The target was a bacterial protein annotated as a molybdate metabolism regulator, possibly just one domain of it. The site was a mostly helical surface that mixed aromatic and aliphatic side chains with charged ones, and the design was a 66-residue minibinder.

Target sequence: MAITMYIDQPEKKLDLETTHPHFKEHFKASFYLDKTDVYAPFGYEDGLEVLRRLEEYFSDKSDQGLNLSAFPKYMMETVKKSTYVPAKDDGEERLKQLLAEFGDAVRESDRITVSAALAQIKISGYVLPALRDAALESLHRKIELNRIEQTDTGHADSMFYDLLTFTKDYTSVLPDMWCRHCTE

Starting binder: MTRLERLAQALADHMKEHGPDVEALREFVRKYDLNPSELFKVLKEIKANPADFGMEVVGFVNELLR

Co-folded model of the target and the binder:
């Protein structure tokens, strides 16, 4: 089954017309494609860069060895020269330790992971289950950290419910060659 | 029973009555005024204890947390 990839034109950034229909029909809130909303998945510099790098990946049919499930780690460690701190089912005490040890890298890891999942959906209309699950864990950690620090969750609640109920599985439509690089 | 265990059983009962689907889930969340953290924990509780909840409910939860 072939799927159509939706890639922004070079002169138009974050365009509805270059967004997959599955994204548009499910992620309806206006913030999702607002390039000026720093709490939105593509409204900050790193989130837009995530989108552009994944657009390049999906445009290149040569399979340059990109591992989609490891893409958040690649963004954090290779591109940003920071530490990737994956979200897990951690209790409050462990979360406080992570903040003390890694600082901003914790929240940056969560932002990047969420942006990566939503970028894959924007481009392809599907999401790799491992990436979606990582993004759900990241949104949960963001909500818990904001509760602990008594700060505004922004769009995290909305994104969590929308992503939780988005179940279009990328492995169901992968070409055979690409599927062998996914680590579900 | 803890609050988490009660909510998990309540969700499972709701799904058995109204069908295990996204619309039933949204109705449950609204009815119990769940925040995302509570919902996530409830779903994980069902996934972790499949023998305690029906096969259709566990199957739906596995689709959500896959």
């Amino acid at each position: 089954m072939a799927i159509t990839m939706y890639i922004d034109q070079p002169e138009k950034k974050l365009d509805l017309e270059t967004t997959h229909p599955h994204f548009k029909e499910h992620f309806k809130a206006s913030f999702y494609l607002d390039k000026t909303d720093v709490y939105a998945p593509f409204g900050y510099e790193d989130g837009l860069e995530v989108l552009r790098r994944l657009e390049e990946y999906f445009s290149d049919k040569s399979d340059q060895g990109l591992n989609l499930s490891a893409f958040p780690k690649y963004m954090m460690e290779t591109v940003k020269k920071s530490t990737y701190v994956p979200a897990k089912d951690d209790g409050e005490e462990r979360l406080k330790q992570l903040l003390a040890e890694f600082g901003d890298a914790v929240r940056e890891s969560d932002r990047i992971t969420v942006s990566a999942a939503l970028a894959q959906i924007k481009i392809s209309g599907y999401v790799l289950p491992a990436l979606r699950d990582a993004a759900l864990e990241s949104l949960h950690r963001k909500i818990e950290l904001n509760r602990i620090e008594q700060t505004d969750t922004g769009h995290a609640d909305s994104m969590f419910y929308d992503l939780l109920t988005f179940t279009k599985d990328y492995t169901s439509v992968l070409p055979d060659m690409w599927c062998r690089h996914c680590t579900e | 029973m803890t609050r988490l265990e009660r909510l998990a059983q309540a969700l499972a009962d709701h799904m058995k009555e109204h069908g295990p689907d996204v619309e039933a889930l949204r109705e449950f969340v609204r009815k119990y005024d769940l925040n995302p953290s509570e919902l996530f924990k409830v779903l994980k509780e069902i996934k972790a204890n499949p023998a305690d909840f029906g096969m259709e409910v566990v199957g739906f939860v596995n689709e959500l947390l896959r």

All structures and binding effects here were computed, and none were measured.

At the start, the binder's third helix laid P36 and F40 against target residues including H140 and F160, with S37 and K44 making polar contacts. Its second helix reached target Y161 and T165, and its fourth reached target R132 and L164. Each candidate was compared with the working design, meaning the best one up to that point.

## Candidate 1: L64N

L64N made a far poorer predicted binder. In the fourth helix, L64 had packed against target L164 and hydrogen-bonded to target R132 through its backbone. Asparagine gave no reliable binding pose, suggesting that a polar amide could not replace that greasy contact.

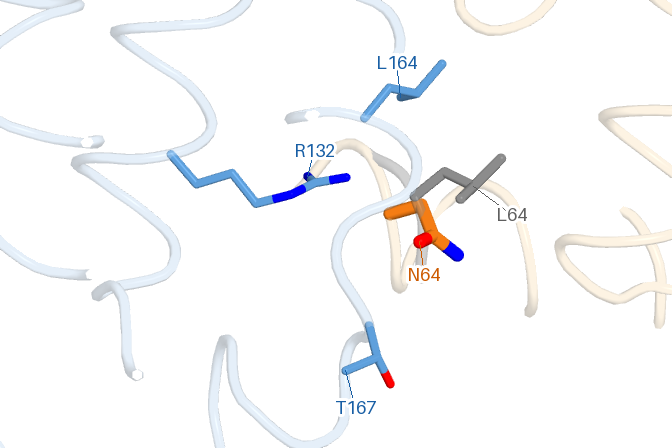
L64N near target R132, L164 and T167, with the old side chain gray, the new one orange and target residues blue. These views use one predicted model apiece and draw its polar contacts as dashes; the text goes by what most predictions agree on, which may be fewer bonds.

## Candidate 2: R66L

R66L left predicted binding about the same. The binder's terminal arginine had only grazed target P129, R132 and D133. Leucine settled against target P129, R132 and T171, but the extra packing brought no clear benefit, and R66 stayed.

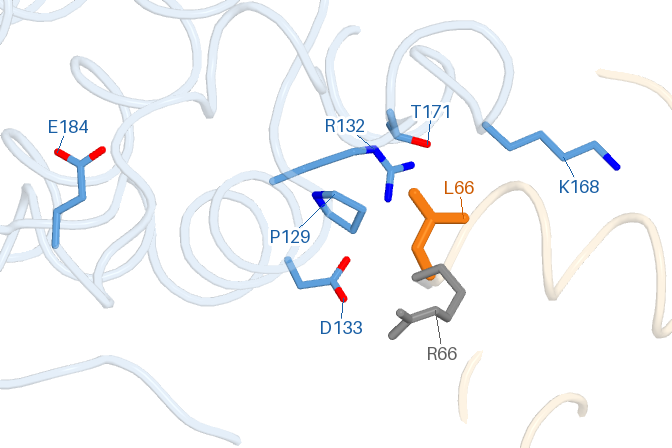
R66L near target P129, R132, D133 and T171.

## Candidate 3: V29E and N35F

Together, V29E and N35F underperformed badly in silico. V29, in the second helix, had rested on target Y161, which the loop residue N35 only brushed. The candidate had no dependable pose, and the damage could not be assigned to either mutation.

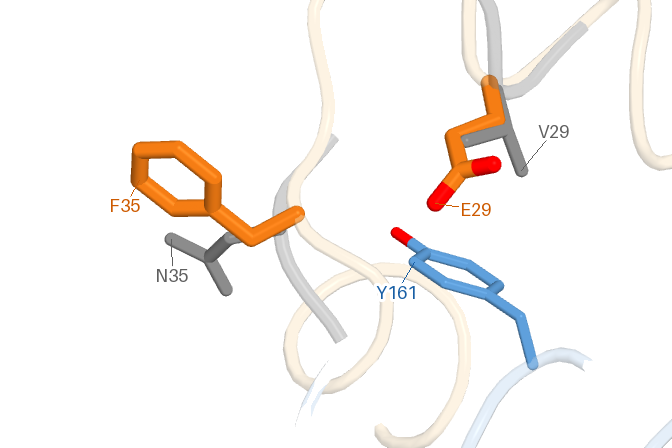
V29E and N35F near target Y161, overlaid on the earlier design's pose.

## Candidate 4: L25V and L64F

L25V with L64F was predicted to weaken binding greatly. L25, in the second helix, had made marginal contact with target L164, while L64 had packed against it. No convincing pose emerged. A ring may have been too bulky at 64, but the shorter side chain at 25 could also have been responsible.

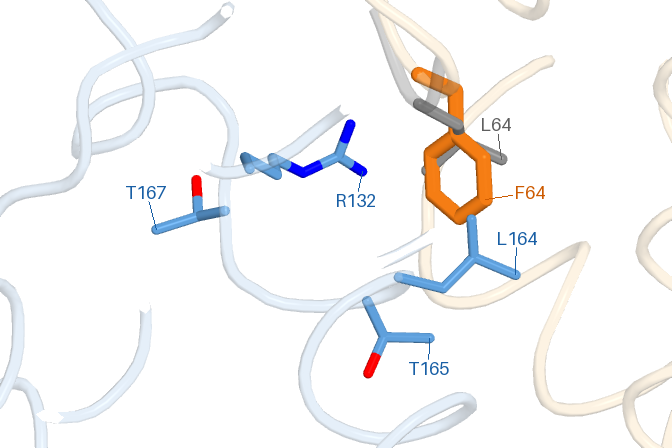
L64F near target R132, L164, T165 and T167.

## Candidate 5: P36I

P36I performed about as well as the working design in silico. Early in the third helix, isoleucine covered the same target residues as proline: I143, D157, F160 and Y161. The backbone hydrogen bond from binder L34 to target Y161 disappeared, and the mutation was not kept.

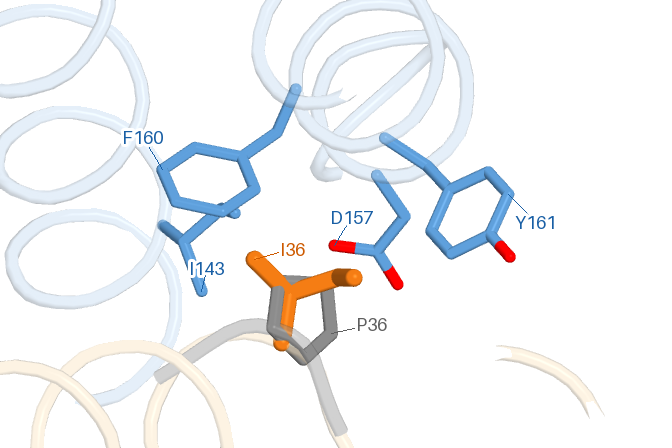
P36I beside target I143, D157, F160 and Y161.

## Candidate 6: P36M

P36M gave a better predicted binder and became the working design. Methionine kept the packing on target D157, F160 and Y161 but left I143, and binder V29 and L34 lost their contacts with target Y161. The shorter contact list did not explain the gain. Perhaps a flexible, unbranched chain fitted the aromatic surface better than proline or isoleucine.

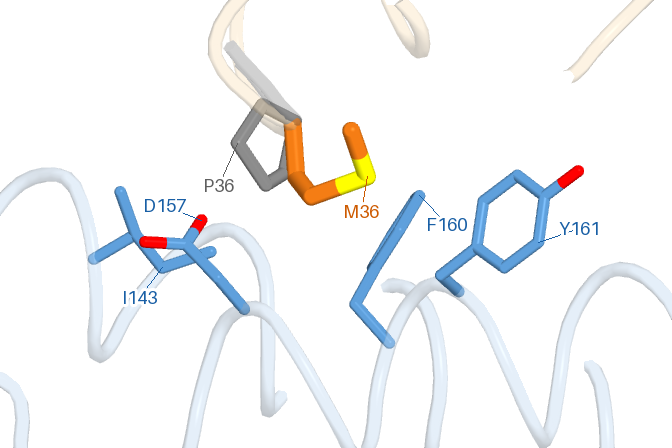
P36M beside target I143, D157, F160 and Y161.

## Candidate 7: L39F

With L39F, predicted binding weakened sharply. This third-helix leucine had been packing on target L164, and phenylalanine reached both L164 and Y161. Despite the added contact, the ring may have crowded the interface or the binder's own core.

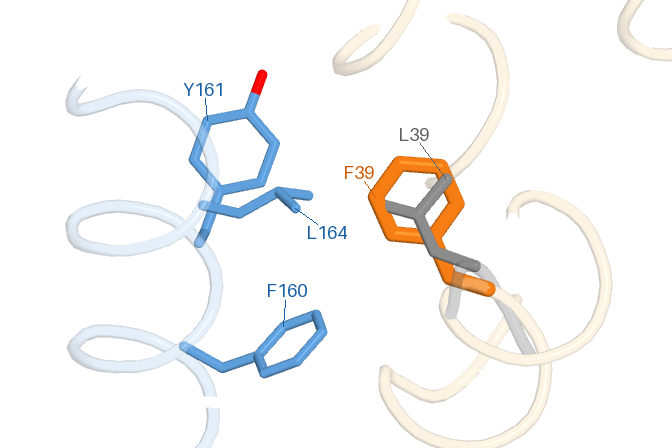
L39F near target F160, Y161 and L164.

## Candidate 8: L64A

L64A underperformed by a wide margin in silico. Alanine preserved the backbone hydrogen bond to target R132 but no longer reached target L164. Taken with L64N, this implied that leucine's hydrophobic bulk mattered and the backbone bond alone was insufficient.

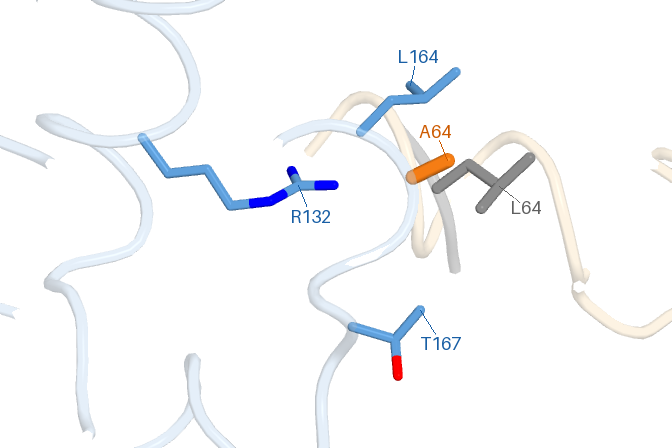
L64A near target R132, L164 and T167.

## Candidate 9: F40M

F40M was a poorer predicted binder. From the middle of the third helix, phenylalanine had lain against target E137, H140 and F160. Methionine retained H140 and F160 but lost E137, probably because a thin chain covered this surface less well than a flat ring.

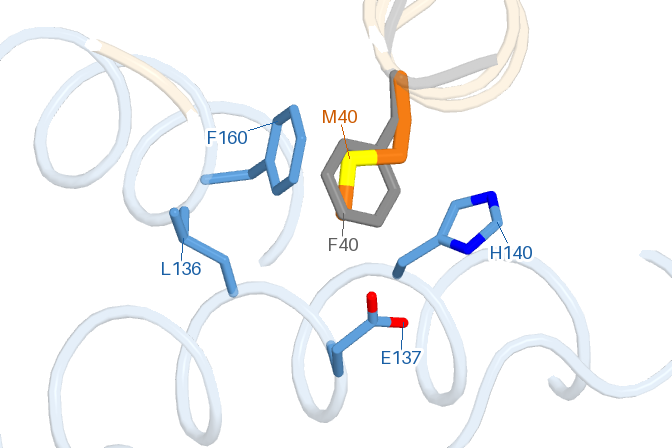
F40M beside target L136, E137, H140 and F160.

## Candidate 10: V57M and E63R

The fourth-helix pair V57M and E63R was predicted to weaken binding. Position 57 had no lasting target contact before or after. E63 had skimmed target T167 and Y170, while arginine skimmed R132 and T167. Binder V22 also gained a backbone hydrogen bond to target Y161. Repulsion from target R132 was possible, but the contacts offered no clear cause.

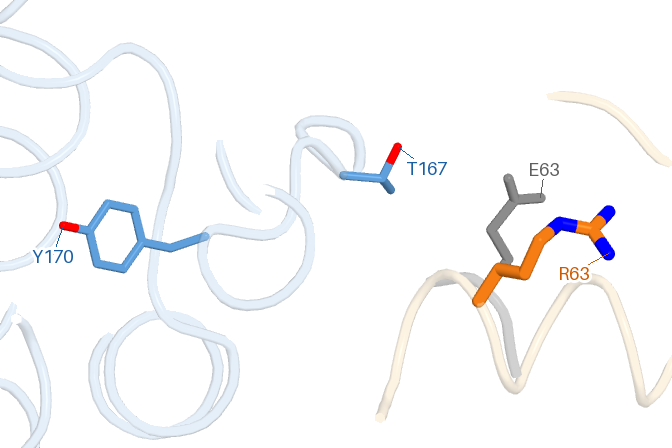
E63R near target T167 and Y170.

## Candidate 11: V22N

V22N outperformed the working design in silico and replaced it. Like valine, this second-helix asparagine packed on target T165, and far away binder R66 gained a hydrogen bond to target T171. A polar side chain may have suited the neighboring threonine, though the contacts left the reason uncertain.

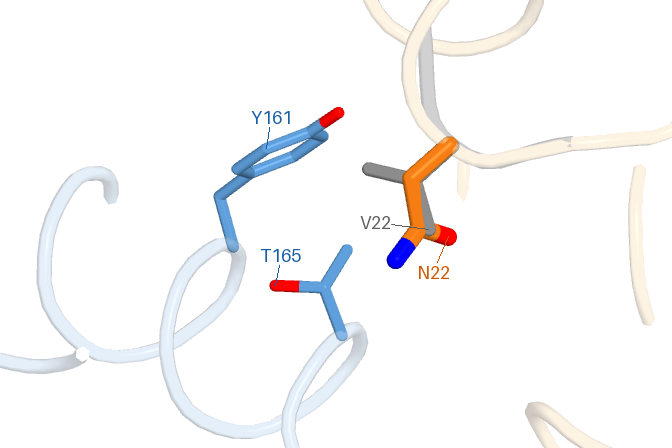
V22N near target Y161 and T165.

## Candidate 12: M36P and F40Y

Combining M36P with F40Y produced a much poorer predicted binder. Proline regained target I143 but lacked the backbone hydrogen bond that M36 had been making to target D157. Tyrosine kept phenylalanine's packing and added a hydrogen bond to target E137. Elsewhere, binder K44 gained packing on target D89, and binder L25 lost target Y161. Given candidate 6, restoring proline, which has no backbone NH to donate, was the likelier cause.

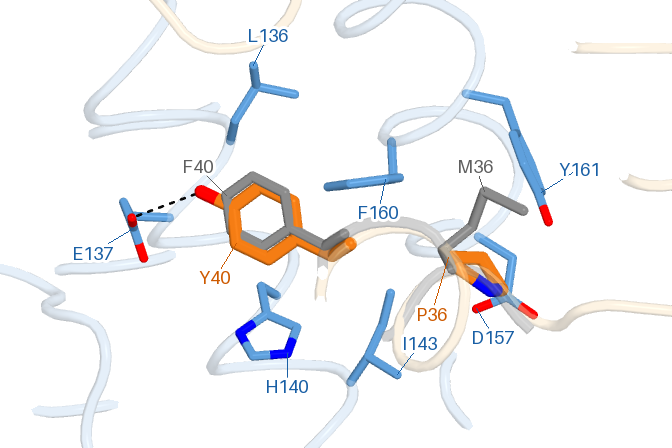
M36P and F40Y near target E137, H140, D157, F160 and Y161.

## Candidate 13: L25S

L25S underperformed in silico. In the working design, L25 leaned on target Y161, whereas serine hardly reached it. A small polar side chain presumably left too little hydrophobic surface against that ring.

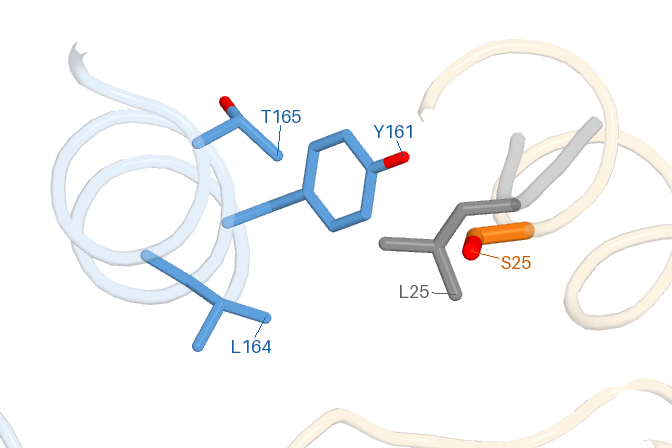
L25S near target Y161, L164 and T165.

## Candidate 14: R66S

R66S made no appreciable difference to predicted binding and was not retained. Serine gave up arginine's hydrogen bond to target T171 and only brushed target P129, R132 and D133. That bond therefore seemed dispensable, and an unlikely explanation for the gain with V22N.

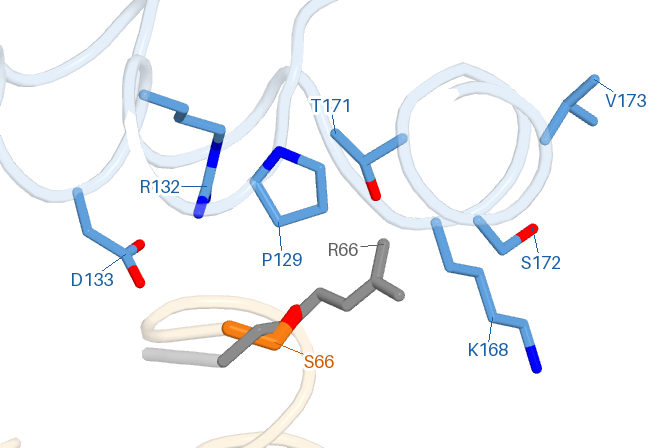
R66S near target P129, R132, D133 and T171.

## Candidate 15: R66Y

Predicted binding was essentially unchanged by R66Y. Tyrosine traded the hydrogen bond to target T171 for one to R132, and packed on target P129, R132, K168 and T171. Arginine stayed. With such different side chains performing alike, the binder's tail appeared to contribute little.

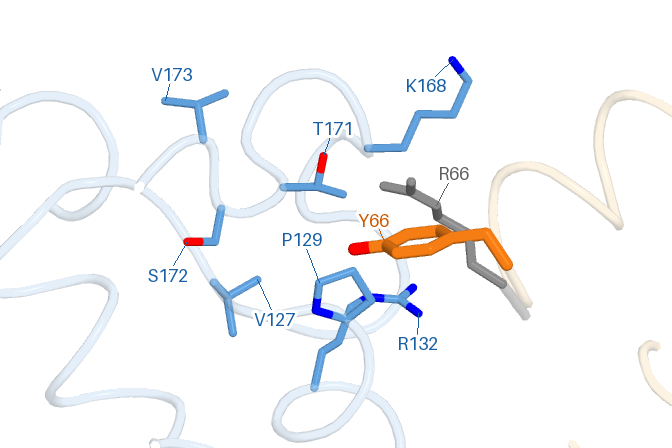
R66Y near target P129, R132, K168 and T171.

## Candidate 16: V29K and F40Y

V29K with F40Y was predicted to strengthen binding greatly, and both entered the working design. V29 had by then no steady target contact, but lysine formed a salt bridge with target D157. Tyrosine kept the packing on target E137, H140 and F160 and hydrogen-bonded to E137. Binder S37 and K41 gained packing on target I143 and H140, respectively, while binder L43 lost target L164 and R66 lost T171.

Each new side chain offered a partner to a target carboxylate, which plausibly helped. Neither mutation was tried alone, so their shares remained unknown.

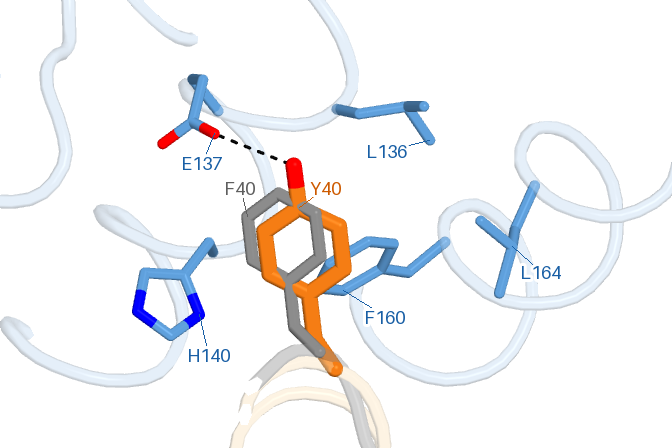
F40Y beside target L136, E137, H140, F160 and L164.

## Candidate 17: K29Y

K29Y made a far poorer predicted binder and was dropped. Tyrosine packed on target Y161 in place of the salt bridge to D157. Binder L43 regained target L164, but S37 lost I143, and K41 lost both H140 and its salt bridge to target E144. Since Y40 was still present, lysine at 29 mattered in this comparison, probably through its charge and its effect on how the third helix sat.

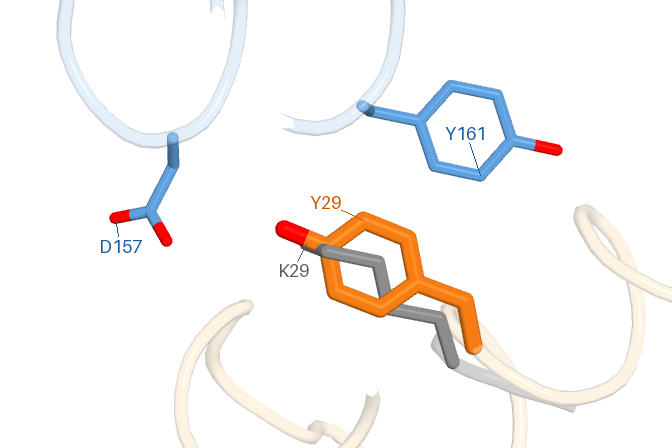
K29Y near target D157 and Y161.

## The final design

Candidate 16 was the best overall, carrying V22N, V29K, P36M and F40Y. It was a far better predicted binder than the start, with a confidently modelled interface.

Final binder: MTRLERLAQALADHMKEHGPDNEALREFKRKYDLNMSELYKVLKEIKANPADFGMEVVGFVNELLR

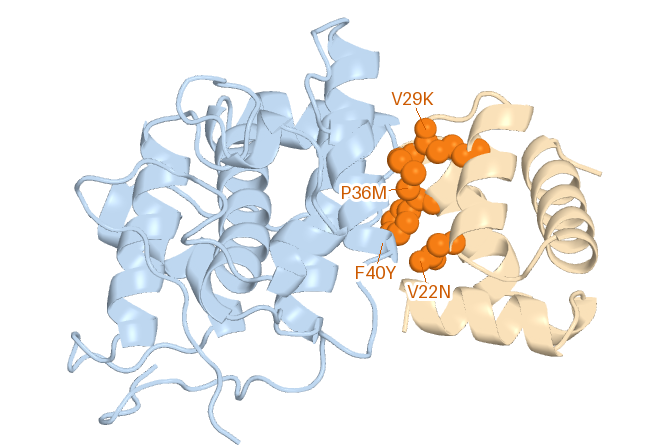
The final complex, with the target pale blue, the binder pale orange and side chains that differ from the start as orange spheres.

## What the target wanted

The predictions favored hydrophobic side chains of the right size against target F160, Y161 and L164: methionine at binder position 36, leucine at 25 and 64, and an aromatic ring at 40. Around these they favored polar partners, with binder K29 meeting target D157, Y40 meeting E137, and N22 beside T165. Binder S37, K41 and K44 also paired with target H140, E144, D89 and E137, but were never varied.

The predictions argued against small or polar replacements at binder positions 25 and 64, phenylalanine at 39, methionine at 40, tyrosine at 29 and a return to proline at 36. Extra contacts alone were no guide, as they brought no clear gain at position 66 and accompanied a large predicted loss at 39.